Sequence edits at the interface of a nanobody and an antibiotic biosynthesis monooxygenase

The starting design is a nanobody that has no well-defined position on its target, an antibiotic biosynthesis monooxygenase from Pseudomonadota. All structures and binding effects described here are predicted by computation, not measured in a laboratory.

Target sequence: MLVEQSLLMVKPGMEEAFETAMQDDGLPLLRGLVGVQAVRFGRGVEHPDKFILLIEWASMDDHVAFTTTPQFAEFRRLLAPYTAGGSMEHFRMQ

Starting nanobody sequence: QVQLVESGGGMVQPGGSLRLSCAASGFTISKYNLSWVRRAPGKGPEWVSTIMPKGDPIYYADSVKGRFTISRDNAKNTLYLQMNSLKPEDTALYYCARRNMSPFSPEDEDHWGQGTQVTVSS

Co-folded model of the target and the binder:
């Protein structure tokens, strides 16, 4: 099972707006992608301006293919007003 | 400053082979994910293959697996695509690209070459 862990830093004061945008637009977009099997989204407890996105991909090929699609450009545009940075990496889960 | 220049395209009959090259300047290719992306007439971009830093791992679209081989020569700062068993469906403008695969990097602007035309026709 391949899991993407994405950590997102949100601009001060935009946390609730970001959460709403993700619930209304971002998560449905991700859940409809080829090769996405599950998506989980969470807000930081110690750092409420920090969010986590966990995506189960069927394969790394599917993730790489996503980065070349119009949906990736759309997702990038969705995030841009809210985010101040982030990180992304993939894990093979037992 | 960052520049990617593709070459090696041309016309070939079905079943033929071509080798594309992408000369990079302004950055060191060994530190970046590099991709081949193609655009057929009247269609949007279609991902073909990606090679990760240091040349491993390598990923292919299902439509080209077993026929295409991506490689890089870090000493020459050059990316390659060996295309075998070409089909009319492979006809497209082929681009090499340096793209951030993370959507959180809003733009260190993605970098694309101008492309090289591959035409497969009998």
């Amino acid at each position: 099972m391949l899991v993407e862990q994405s950590l997102l830093m949100v601009k001060p004061g935009m946390e609730e707006a970001f959460e709403t945008a993700m619930q209304d637009d971002g998560l449905p977009l991700l859940r409809g992608l080829v090769g996405v099997q599950a998506v989980r989204f969470g807000r930081g407890v110690e750092h409420p301006d920090k969010f986590i996105l966990l995506i189960e991909w069927a394969s790394m090929d599917d993730h790489v293919a996503f980065t070349t699609t119009p949906q990736f450009a759309e997702f990038r545009r969705l995030l841009a007003p809210y985010t101040a940075g982030g990180s992304m990496e993939h894990f093979r889960m037992q | 400053q960052v520049q990617l220049v593709e070459s090696g395209g041309g016309m070939v009959q079905p079943g033929g082979s071509l080798r594309l090259s992408c000369a990079a300047s302004g950055f060191t290719i060994s530190k970046y994910n590099l991709s081949w992306v193609r655009r057929a007439p009247g269609k949007g971009p279609e991902w073909v293959s990606t090679i990760m830093p240091k040349g491993d791992p390598i990923y292919y679209a299902d439509s080209v697996k077993g026929r295409f081989t991506i490689s890089r020569d870090n000493a020459k700062n050059t990316l390659y695509l060996q295309m075998n068993s070409l089909k009319p469906e492979d006809t497209a403008l082929y681009y090499c690209a340096r793209r951030n695969m993370s959507p959180f990097s809003p733009e260190d602007e993605d970098h694309w070459g101008q492309g090289t035309q591959v035409t497969v026709s009998s």

Residues are numbered sequentially along each chain, not by an antibody scheme. Each variant is compared with the parent sequence, meaning the best design up to that point.

F104N+P106A, in the nanobody's third complementarity-determining loop (CDR3), is expected to hurt binding. It trades an aromatic ring for a small amide and removes a proline's restraint on the backbone. Neither design can be placed reliably, so no contact explains the decline.

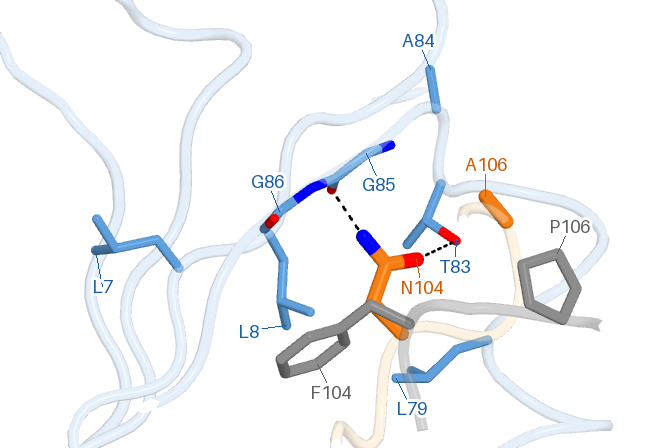
F104N+P106A near target L7, L8, L79 and T83 to G86, with old side chains in gray, new ones in orange and target residues in blue. The close-ups each come from a single predicted structure, whose polar contacts are dashed; only those that persist from model to model count as bonds in the text.

N100D, also in CDR3, leaves predicted affinity about the same. Aspartate adds a negative charge with little change in shape, and the nanobody's position stays uncertain. The edit is not kept.

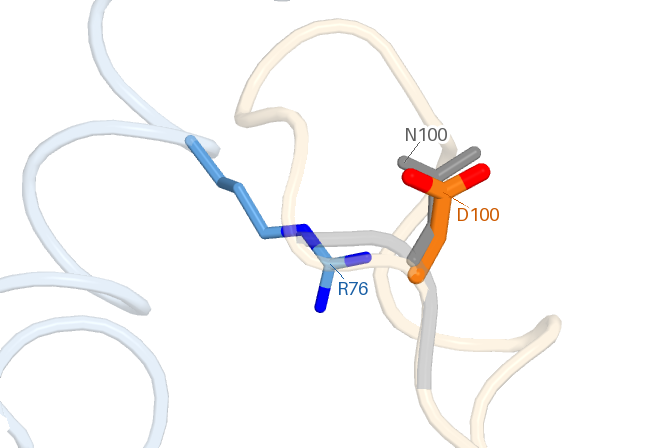
N100D shown with target R76.

With N100G+S102E, the modelled interaction gets weaker. Glycine can loosen CDR3, while glutamate adds length and charge, but without a dependable structure neither edit can be singled out.

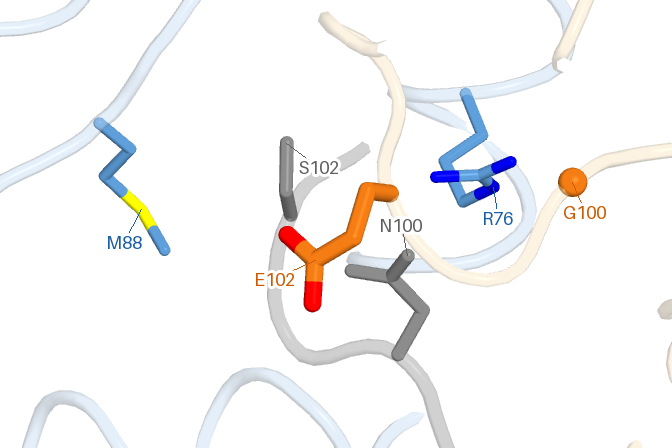
N100G+S102E shown with target R76 and M88.

D110P is predicted to diminish binding. Proline removes both a negative charge and a backbone hydrogen-bond donor near the end of CDR3. Either could matter, although the complex remains too uncertain to tell.

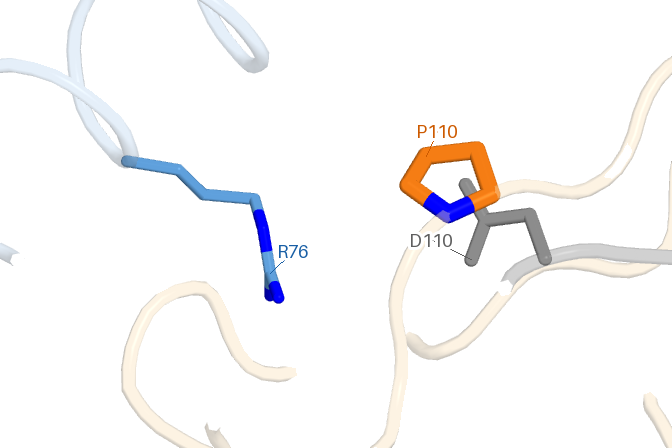
D110P shown with target R76.

Predicted affinity falls with Y59K in CDR2. A flexible, charged chain replaces a flat aromatic ring, perhaps removing a useful packing surface, but again there are no reliable contacts to compare.

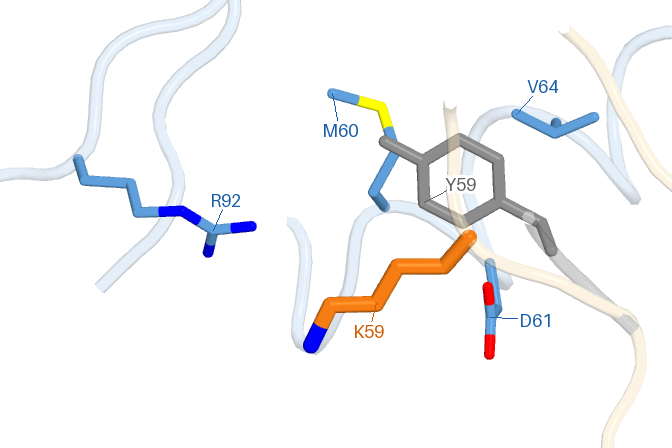
Y59K shown with target M60, D61, V64 and R92.

For S105Y, predicted affinity is lower. Putting a bulky ring in place of this small CDR3 side chain does not settle the nanobody on the target, and the starting design remains the parent sequence.

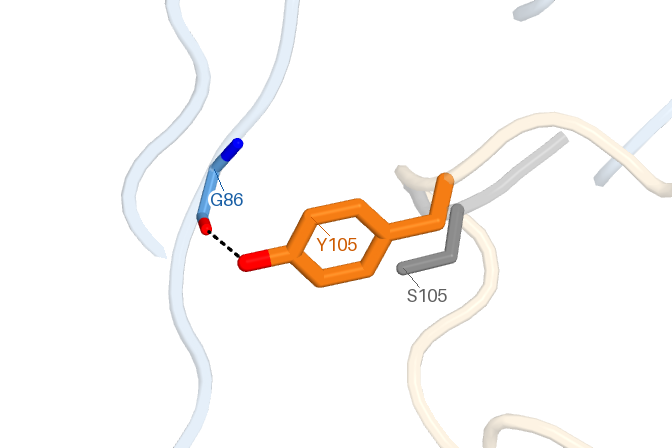
S105Y shown with target G86.

F104W is predicted to boost binding. The nanobody now takes up a definite position, with W104 of CDR3 lying against target strand residues S6, L8, G85, G86, S87 and M88. Because glycines have no side chains, they leave the backbone accessible to a flat ring, while leucine and methionine offer nonpolar surface nearby. Tryptophan's larger ring system plausibly covers this patch better than phenylalanine does. The variant becomes the parent sequence.

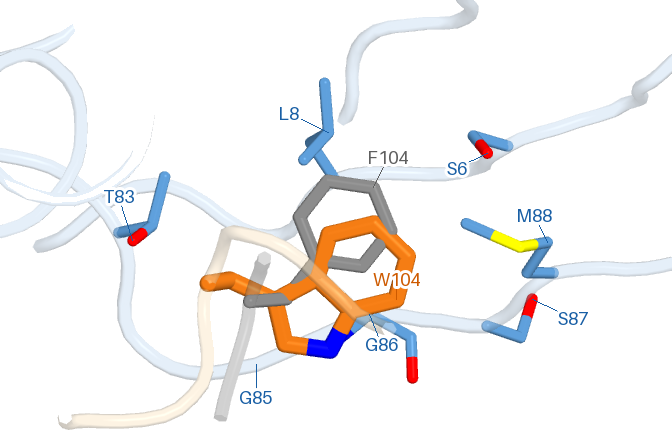
F104W shown with target S6, L8, T83 and G85 to M88.

The modelled interaction gets stronger with P57S+R99I. Position 57 in CDR2 makes no consistent target contact as either residue. In CDR3, R99 rests against target T67 and T68 and hydrogen-bonds to T67, including its backbone, whereas I99 only grazes these threonines. Elsewhere, nanobody V37 gains contact with target T68, nanobody E107 forms a salt bridge with target R77, and W104 loses its contact with target S6.

Replacing the long arginine may let the nanobody settle in a way that outweighs the lost hydrogen bonds, but releasing the proline could also contribute. Neither edit is tested alone, and both are carried forward.

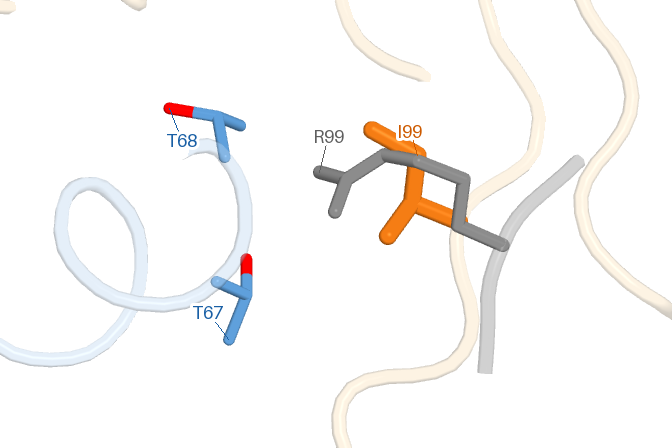
R99I shown with target T67 and T68.

P103A makes no appreciable difference to predicted affinity. The CDR3 proline sits against target F72, F75 and L79, a hydrophobic face of a helix, while alanine reaches only F75. A smaller nonpolar residue appears sufficient here despite the reduced contact. The parent sequence keeps P103.

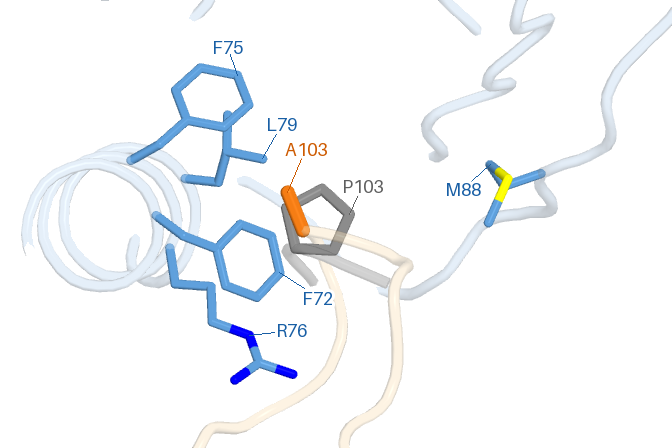
P103A shown with target F72, F75, R76, L79 and M88.

Predicted affinity falls sharply with W104Q. The parent's tryptophan covers target L8 and G85 to M88, but with glutamine the nanobody no longer has a reliable placement. Glutamine can still donate a hydrogen bond, which suggests that the broad ring is the feature this patch needs.

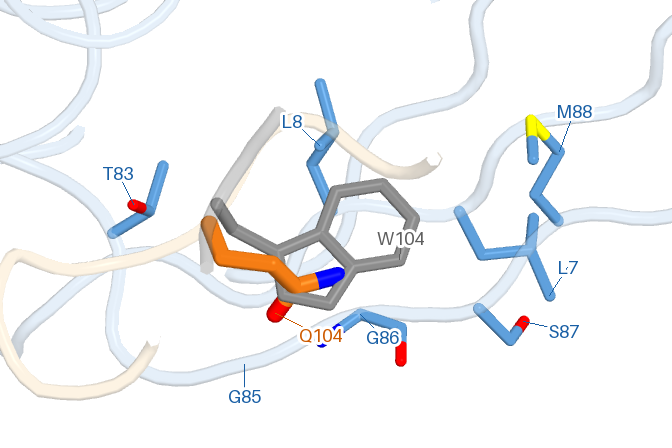
W104Q shown with target L7, L8, T83 and G85 to M88.

M52Y, in CDR2, is expected to hurt binding. Methionine only brushes target V64, and tyrosine makes fuller contact with it, but nanobody M101 loses its packing against target H63. The rigid ring may crowd the space beside this helix and shift CDR3, so that a local gain comes at a greater cost nearby. M52 stays.

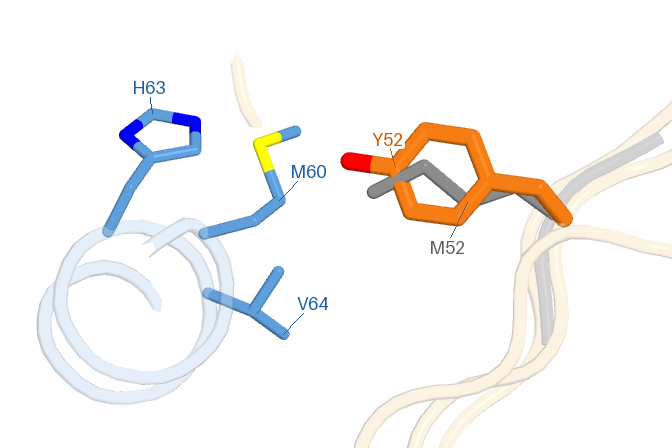
M52Y shown with target M60, H63 and V64.

With W104S, the modelled interaction gets much weaker. Serine is far too small to span the target surface from L8 to G85 through M88, and the complex becomes poorly defined. As with glutamine, a polar side chain seems unable to stand in for the ring.

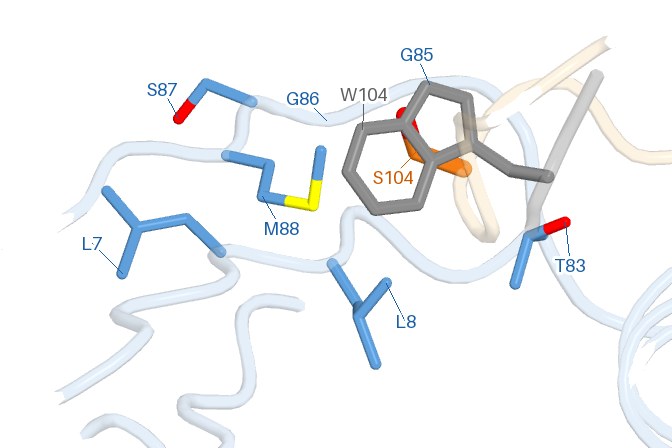
W104S shown with target L7, L8, T83 and G85 to M88.

Y59N+M101G is predicted to diminish binding greatly. In the parent sequence, Y59 of CDR2 lies against target M60, D61 and V64, and M101 of CDR3 meets target H63, V64 and T67. The variant strips bulk from both positions and cannot be placed with confidence. Losing this shared hold on the helix is a likely cause, though the share due to each edit is unknown.

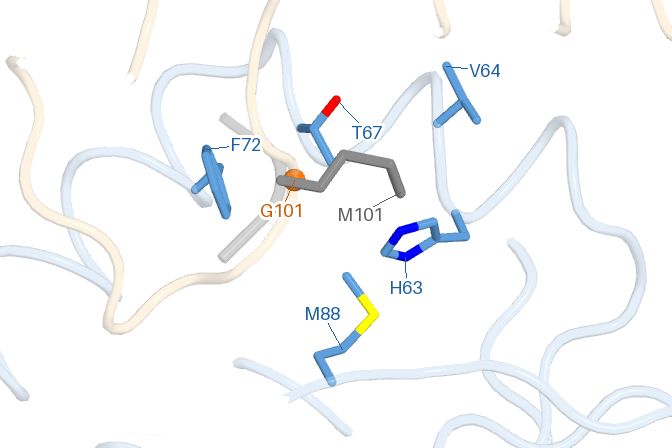
M101G shown with target H63, V64, T67, F72 and M88.

Predicted affinity is far lower for T50Y+W104L. In the parent, T50 of CDR2 contacts target V64 and W104 covers the strand patch, whereas the variant has no dependable position. Leucine is hydrophobic but branched and smaller, so it may fit the flat patch poorly. Tyrosine at position 50 could also crowd the helix, and the two effects cannot be separated.

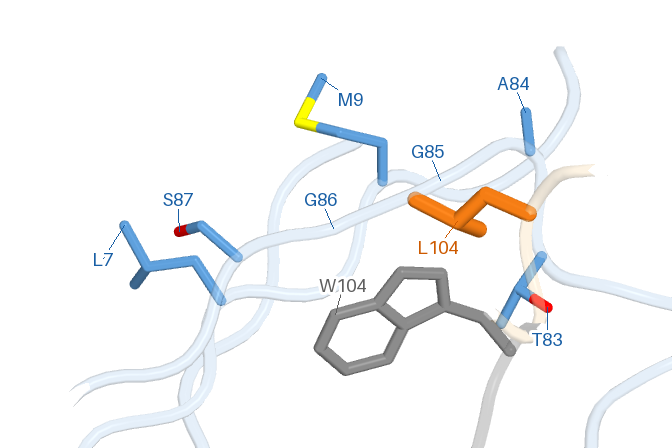
W104L, with the variant laid onto the parent's pose, shown with target L7, M9 and T83 to S87.

S105Y, now made in the parent carrying P57S+R99I+F104W, is expected to hurt binding severely. Serine hydrogen-bonds to target R76 through both backbone and side chain, while tyrosine loses these bonds and only skims target G85. The contact of nanobody M101 with target H63 and the salt bridge from nanobody E107 to target R77 also disappear. The ring probably cannot fit where the small hydroxyl group does and displaces neighbouring parts of CDR3.

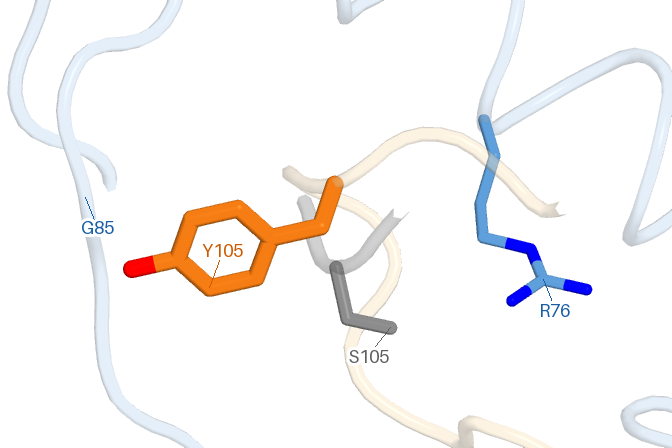
S105Y shown with target R76 and G85.

With S102E, predicted affinity rises sharply. Serine and glutamate at this CDR3 position both make only glancing contact with target F72, R76 and M88. Nanobody W104 regains its contact with target S6, while nanobody N100 loses a backbone hydrogen bond to target R76. These changes do not explain so large a gain. A negative charge near R76 may be favorable, although E102 forms no salt bridge.

The earlier decline with N100G+S102E could therefore reflect the glycine, or a parent that lacked W104 and the other retained edits. S102E is carried forward.

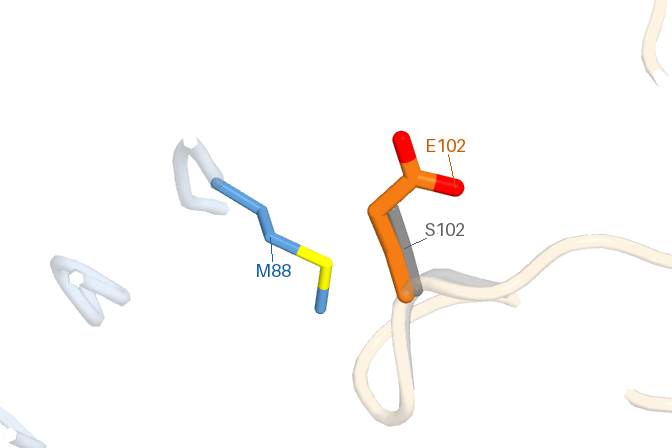
S102E shown with target M88.

The best design overall is P57S+R99I+S102E+F104W, which has a confidently modelled interface and far higher predicted affinity than the starting design.

Final nanobody sequence: QVQLVESGGGMVQPGGSLRLSCAASGFTISKYNLSWVRRAPGKGPEWVSTIMPKGDSIYYADSVKGRFTISRDNAKNTLYLQMNSLKPEDTALYYCARINMEPWSPEDEDHWGQGTQVTVSS

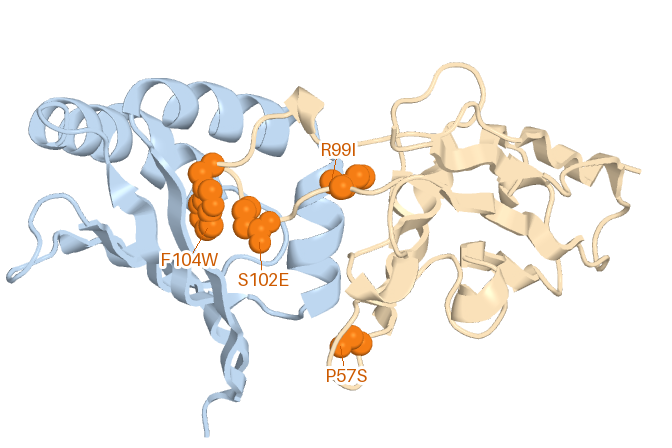
The final complex, with the target in pale blue, the nanobody in pale orange and the side chains that differ from the start as orange spheres.

Against this target, the predictions favor a broad aromatic side chain on the strand patch formed by S6, L8 and G85 to M88. Tryptophan at nanobody position 104 does this best among the residues tried. Beside it, position 103 faces target F72, F75 and L79 and accepts either proline or alanine.

Along the target helix from M60 to T68, the favored design combines aromatic and nonpolar packing from nanobody W47, Y59 and M101 with the compact T50. Framework residues add polar contacts to target D61, a backbone hydrogen bond from Y60 and a salt bridge from K65, although no variant tests the framework. S57 and I99 are supported only as a pair.

Around target R76, the predictions favor small polar and acidic side chains. Nanobody S105 supplies hydrogen bonds, D110 forms a salt bridge and E107 lies against the arginine, while glutamate is preferred to serine at position 102 in this design. The changes to avoid are shrinking W104, stripping the bulk from Y59 and M101 together, and placing tyrosine at position 52 or 105.